Side-chain changes in a minibinder for a Caenorhabditis japonica guanylate cyclase domain

A methionine stands out from a helix at the site considered here, on a guanylate cyclase domain-containing protein from Caenorhabditis japonica. Leucine and isoleucine side chains line the same helix, and a beta strand runs beside it.

The target sequence is: MLSEEFIDCTLLFTDIVTFTNICALCTPYDVVTLLNDLYLRFDRLVGLHDAYKVETIGDAYMIVGGVPNHCENHAERVLNISIGMLMESKLVLSPITHKPIKIRLGVHSGPVVAGVVGIRMPR

The starting minibinder, 63 residues long, is: QFDSPDLDWLAQLLETGNVRLVLEADGEEDGAGIVPVTIRIYDPDDPDRLIAREERRIRVRRR

The predicted pose of the binder on its target:
């Protein structure tokens, strides 16, 4: 079994602004409903752009472009997904405010080692 | 899918500029499918060091 290092990948990390408040003020059912809606939309975008979804905890949704198959346009793919995610968030309403939720996307390009996640993860 | 000159330069910046980007869409869509996107550019080794802040109007085509 060989592990591989991918020198040029682009990592995307998502964050729901004020997620702690949503968890504190809403039922668990409302929180799960929110996350299911948001992440199903994100899953579709990831599939359309052939990026790799990294398993995450909590409200974090993370993907990598350029794995498992190297590609030259990994940054462009992730940026297209990023814009799509920003647009999809406008269609998902906060259970507290009934206004679109706000998300923050961190994007960084760099090396990744297959089978190891998070050594070079941006904050 | 969409294609934007702003995305091309951002992709090149990511690949060659050794930066971390933070993207937000704080404004409302203007009804024509254009979204104001705030782009904050940071040093990847110093999460508090903002290098630049840009605002772009991104046209989004839905499929």
């Amino acid at each position: 079994m060989l592990s591989e290092e991918f020198i040029d990948c682009t990592l995307l990390f998502t964050d729901i602004v004020t997620f702690t408040n949503i968890c504190a003020l809403c039922t668990p059912y409302d929180v799960v409903t929110l996350l299911n809606d948001l992440y199903l939309r994100f899953d579709r975008l990831v599939g359309l752009h052939d990026a790799y979804k990294v398993e995450t905890i909590g409200d974090a949704y993370m993907i990598v472009g350029g794995v498992p198959n190297h590609c030259e346009n990994h940054a462009e793919r992730v940026l297209n997904i990023s814009i799509g995610m920003l647009m999809e968030s406008k269609l998902v309403l906060s259970p507290i405010t009934h206004k679109p939720i706000k998300i923050r996307l961190g994007v960084h390009s760099g090396p990744v080692v297959a089978g190891v996640v998070g050594i070079r993860m941006p904050r | 899918q969409f294609d934007s000159p702003d995305l091309d330069w951002l992709a090149q910046l990511l690949e060659t500029g050794n930066v971390r980007l933070v993207l937000e869409a704080d404004g409302e869509e203007d009804g024509a499918g254009i979204v104001p996107v705030t782009i904050r550019i940071y040093d990847p080794d110093d999460p508090d060091r903002l290098i630049a802040r840009e605002e772009r109007r991104i046209r989004v085509r839905r499929r």

All structures and binding outcomes described here are computational predictions, and none has been measured. Each design is made from, and compared with, the best sequence so far, called the parent sequence.

Binder L14, in the first helix, rests against target A75, L79, V107 and H108. What happens with L14N?

Result: Predicted binding is greatly reduced, and the parent sequence stays. No reliable bound pose emerges. Asparagine is close to leucine in size but polar, so it probably suits this largely hydrophobic patch poorly.

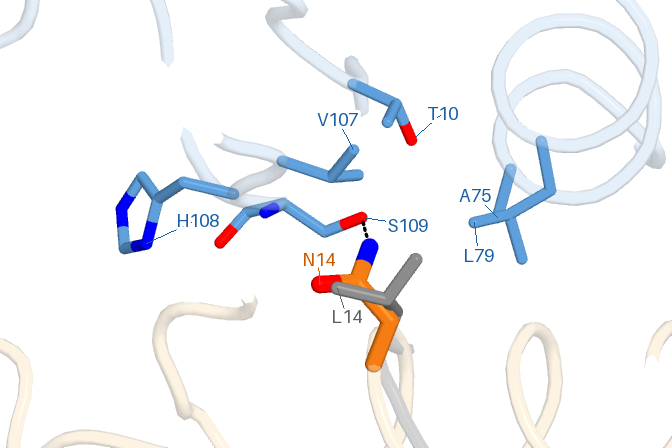
L14N beside target A75, L79, V107 and H108, with the old side chain in gray, the new one in orange and target residues in blue. These views use one predicted model apiece and draw its polar contacts as dashes; the description keeps to bonds found in a majority of the models.

Binder L23, in the second strand, pairs its backbone with that of target L105. How does L23S fare?

Result: The design is predicted to bind far more weakly and is dropped. The binder cannot be placed with confidence. Serine can make the same backbone hydrogen bond, which suggests that leucine's side chain matters too, perhaps by shielding the pairing or supporting the binder's fold.

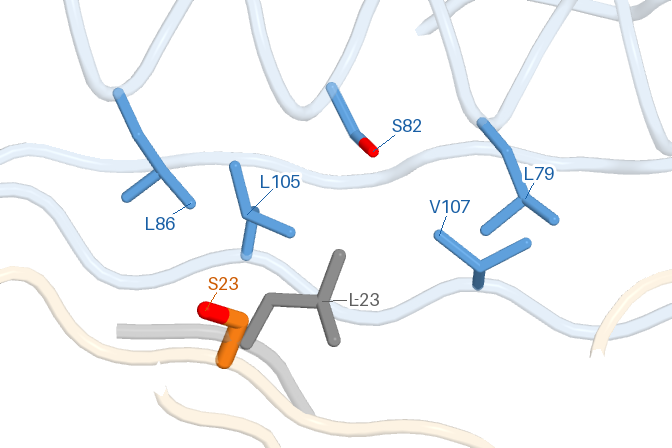
L23S with target L79, S82, L86, L105 and V107.

Binder L7, in the first helix, grazes target L79, N80 and I83, while binder D26, in a loop, just reaches target K90. What do L7Y and D26V do together?

Result: The pair is far inferior by the score, and neither change is kept. With no dependable pose, there are no contacts to explain why. Tyrosine may crowd the target helix, but valine could equally disturb the loop.

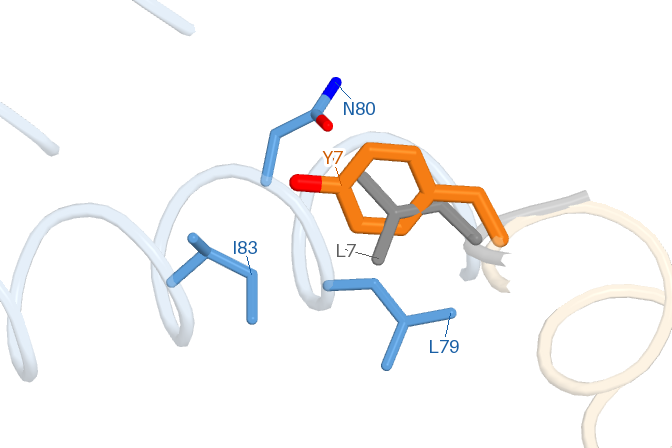
L7Y with target L79, N80 and I83.

Binder R20, in the second strand, lies against target P122. What is the effect of R20A?

Result: Predicted binding is essentially unchanged, and the parent sequence keeps its arginine. Alanine gives up the P122 contact and only brushes target V107 and H108, so the long side chain appears to contribute little.

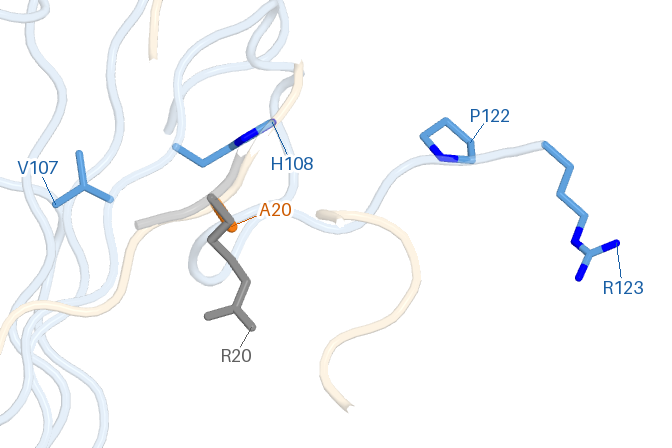
R20A with target V107, H108, P122 and R123.

Next along that strand, binder L21 shares a backbone hydrogen bond with target V107. What follows from L21H?

Result: The change is predicted to impair binding severely and is discarded. Histidine keeps the backbone bond and lies against V107, but contacts shift elsewhere: binder L10 gains target L79, while binder L14 loses target H108. These shifts do not clearly explain so large a loss, though burying a polar ring may be costly.

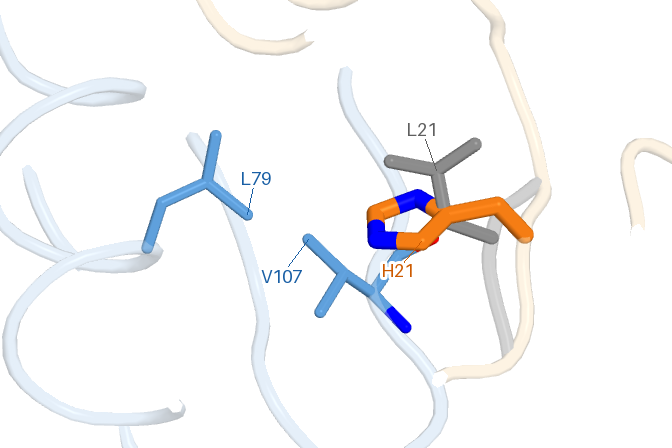
L21H with target L79 and V107.

Binder Q1, at the chain's start, has no lasting target contact, whereas binder L14 sits on target A75, L79, V107 and H108. How do Q1L and L14Q perform?

Result: Predicted binding is much weaker, so the parent sequence stands. No trustworthy pose is found. The changes are not separated, but the resemblance to L14N points to the polar amide at position 14.

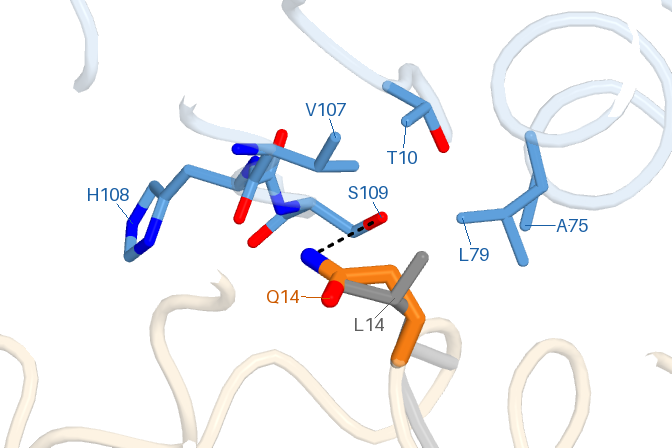
L14Q with target A75, L79, V107 and H108.

Binder L23 pairs with target L105, and the backbone of binder G27, in the third strand, hydrogen-bonds to target K90. What comes of L23W with G27W?

Result: The design is inferior by the score and is set aside. Binder W23 keeps the pairing and touches target L79, I83, L86 and L105, while W27 meets target P100 and K102. Binder A25 gains a backbone bond to target I103 but loses L86 and K90, and binder V35 leaves target M87. The large rings may displace neighboring contacts worth more than those they add.

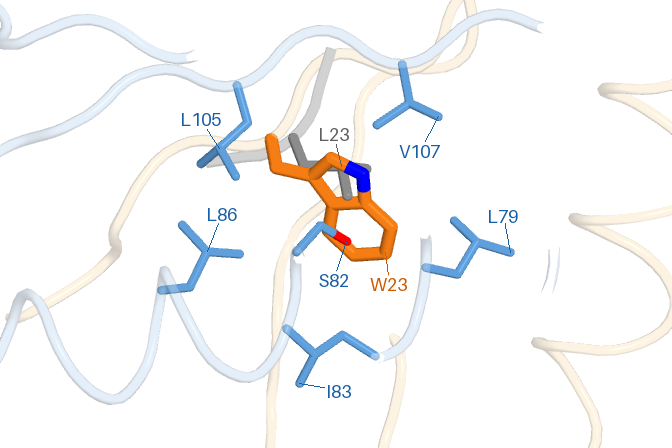
L23W with target L79, I83, L86 and L105.

Binder E15, in the first helix, leans on target H74 and A75, and binder D26 lightly touches target K90. What about E15R with D26A?

Result: Predicted binding is improved, and this design becomes the parent sequence. Binder R15 forms a salt bridge with target E76, while A26 has no stable contact. Binder F2 gains a backbone hydrogen bond to target N80, although binder A25 loses target L86 and K90. A positive charge near E76 is a plausible reason for the gain, but D26A may share the credit.

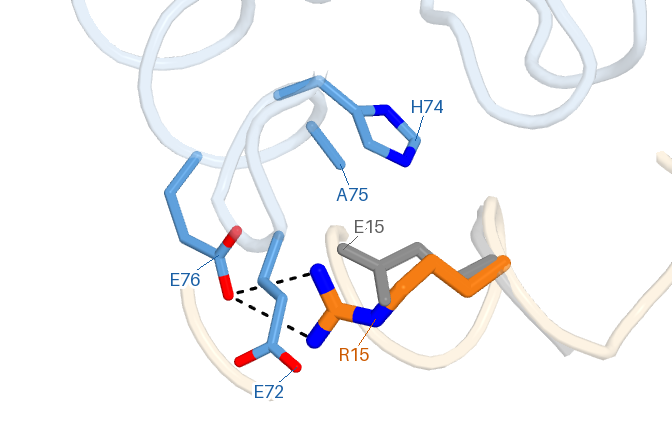
E15R with target E72, H74, A75 and E76.

Binder V19, in the second strand, makes a backbone hydrogen bond to target H108. How does V19L compare?

Result: It is predicted to bind more weakly, so valine remains. The backbone of L19 bonds to target S109 instead, and binder R20 replaces binder P44 against target H108. Valine's branched shape favors strands and may hold this end of the pairing in a better position.

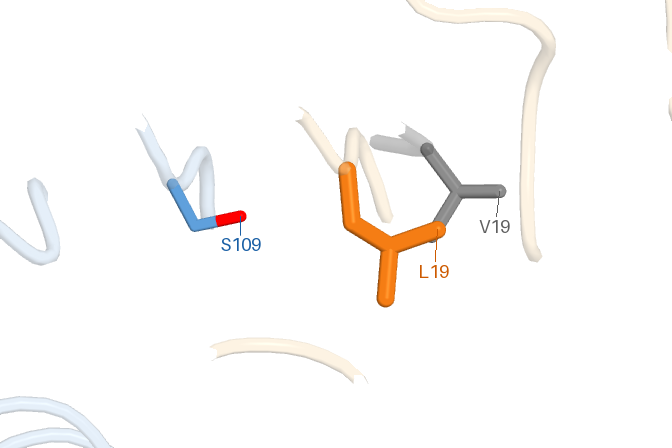
V19L with target S109.

Binder R15 makes its salt bridge with target E76, and binder V35, in the fourth strand, contacts target I83 and M87. Where do R15A and V35T lead?

Result: Predicted binding is reduced, and both changes are left behind. Binder A15 only skims target A75 and S109, and T35 makes little contact with target M87 and K90. The lost salt bridge, the lost hydrophobic packing or both could be responsible.

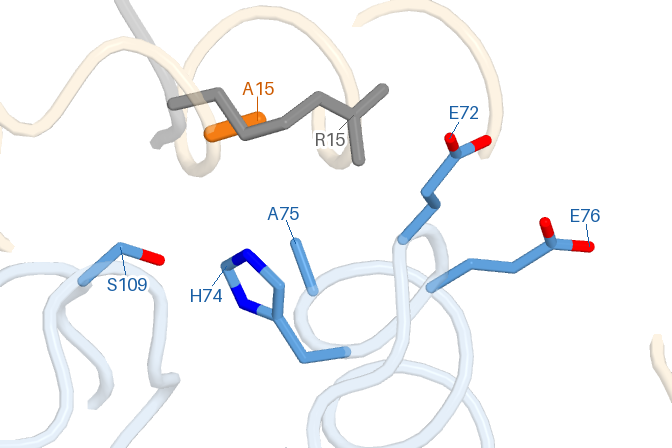
R15A with target A75, E76 and S109.

Binder F2, in the first strand, covers target N80 and I83 and makes a backbone hydrogen bond to N80. What does F2Y do?

Result: This single change is predicted to improve binding and joins the parent sequence. Binder Y2 settles against target L45, G84 and M87, with a backbone hydrogen bond to H49 and a hydrogen bond to E88. Binder S4 takes over the bond to target N80. The hydroxyl probably offers polar contacts while preserving aromatic packing.

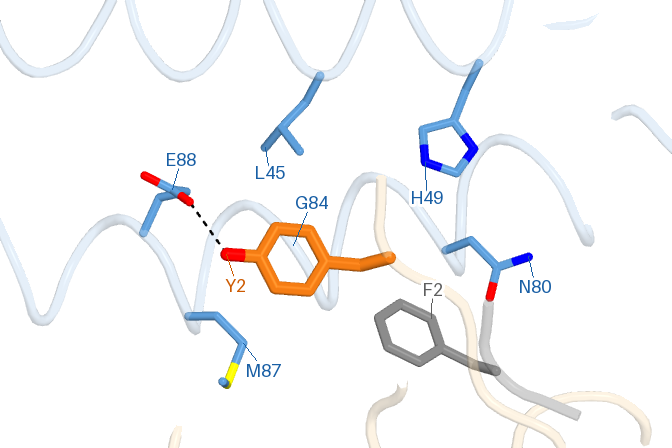
F2Y with target L45, H49, G84, M87 and E88, the old binder overlaid on the new pose.

Binder Y2 now engages target L45, H49, G84, M87 and E88, while binder E28, in the third strand, grazes target K90. How do Y2T and E28D turn out?

Result: The design is inferior by the score and is not kept. Binder T2 hydrogen-bonds to target N80 but lacks the ring's packing, and D28 remains marginal at K90. Losing the aromatic side chain seems the likelier cause, although it is not isolated.

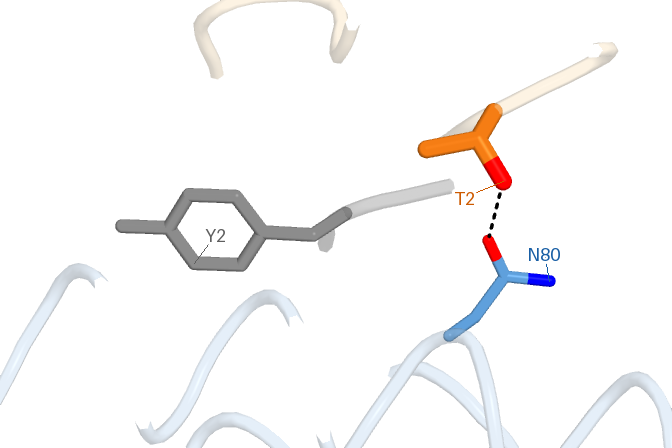
Y2T with target N80, the old binder overlaid on the new pose.

In this parent sequence, binder Q1 touches target L48 and H49, and binder G33, in the fourth strand, has no persistent contact. What happens with Q1G and G33L?

Result: Predicted binding is stronger, and both changes are carried forward. Binder L33 reaches target M87, while G1 only brushes target N80. Binder Y2 leaves target L45, H49 and G84 for N80 and I83. Covering the methionine with leucine may help, as may a more flexible chain end.

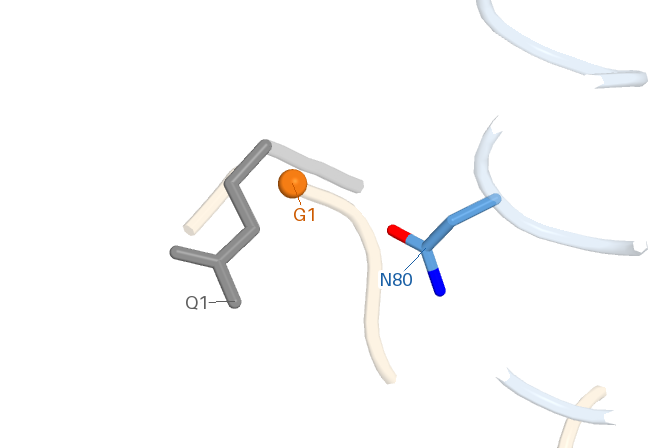
Q1G with target N80, the old binder overlaid on the new pose.

Binder L14 still occupies target A75, L79, V107 and H108, and binder V22, in the second strand, rests on target R104. What is the outcome of L14Y with V22L?

Result: Predicted binding is sharply reduced, leaving the parent sequence in place. Binder Y14 touches target T10, A75, H108 and S109 and hydrogen-bonds to the backbone of the last two, but loses L79 and V107. Binder L22 scarcely meets target R104, and binder E24 loses it too. The new polar bonds apparently fail to repay the lost packing.

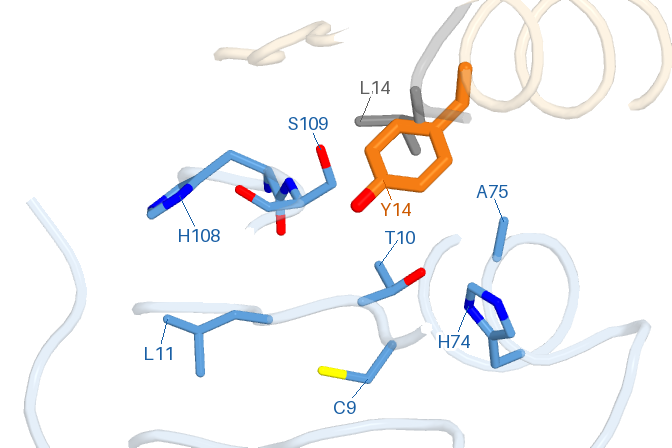
L14Y with target T10, A75, H108 and S109.

Binder G17, in a loop, makes a backbone hydrogen bond to target R123, and binder L23 now touches target L86 besides pairing with L105. How do G17F and L23E fare?

Result: Together they are predicted to impair binding, and neither is adopted. The backbone of F17 bonds to target S109 instead. Binder E23 keeps the pairing and hydrogen-bonds to target S82, but gives up L86. A charge in these hydrophobic surroundings is probably costly, and replacing glycine may also strain the loop.

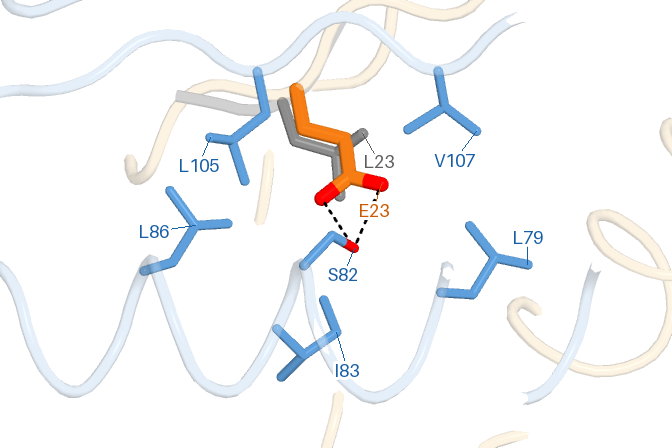
L23E with target S82, L86 and L105.

Binder L23 has those same contacts with target L86 and L105, and binder A25, in the following loop, just reaches L86. What do L23D and A25F bring?

Result: The design is far inferior by the score and is dropped. It yields no reliable pose to inspect. As with serine, a short polar side chain at position 23 may be the problem, though phenylalanine's bulk could contribute.

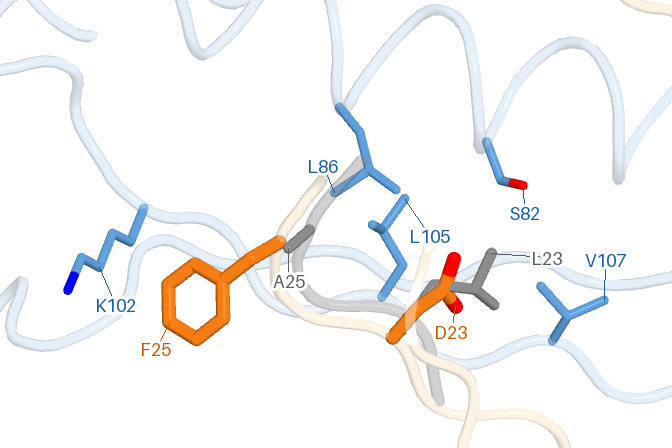
L23D and A25F with target S82, L86, K102, L105 and V107.

Binder A26 now lies against target L86, with a backbone hydrogen bond to target K90. What does restoring the original residue, A26D, do?

Result: Predicted binding is about unchanged, and alanine stays. Binder D26 holds no steady contact, while binder Y2 gains contacts with target G84 and M87, which may compensate. This suggests that E15R mattered more than D26A in their earlier pairing.

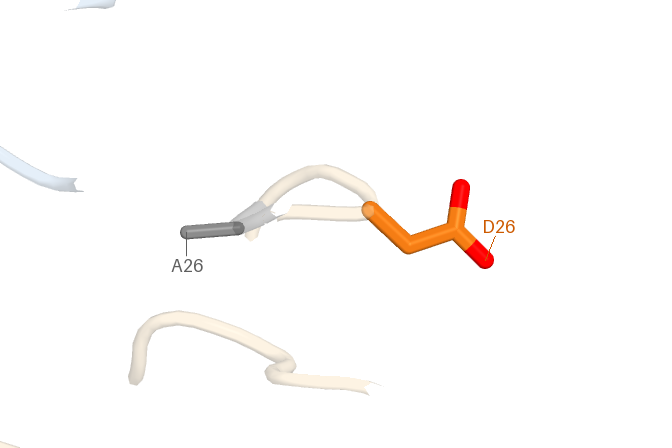
A26D, the old binder overlaid on the new pose, with no target residue near enough to draw.

The best design overall carries Q1G, F2Y, E15R, D26A and G33L. It is predicted to bind much more tightly than the starting minibinder, and its interface is modelled with confidence.

Its sequence is: GYDSPDLDWLAQLLRTGNVRLVLEAAGEEDGALIVPVTIRIYDPDDPDRLIAREERRIRVRRR

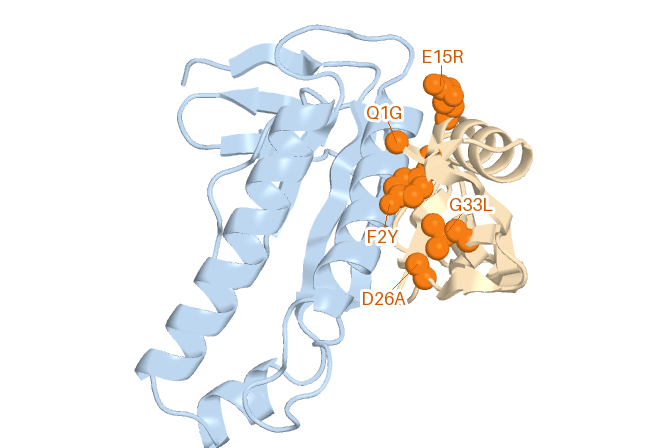
The final complex, with the target in pale blue, the binder in pale orange and side chains that differ from the start as orange spheres.

The predictions favor a binder that pairs a strand with target L105 and V107 and covers the neighboring hydrophobic surface. Leucines at binder positions 14, 21 and 23 carry this core. Around it, they favor arginine at 15 facing target E76 and an aromatic residue at 2, preferably tyrosine, near target N80 and I83. Valine is preferred to leucine at 19, and leucine at 33 over target M87 is favored when accompanied by glycine at 1.

Binder positions 20 and 26 tolerate the alternatives tried singly. The predictions argue against polar side chains at 14, 21 and 23 and, on the less certain evidence of paired changes, against acids at 23 and large aromatic rings at 14 or 23, even when these add new contacts.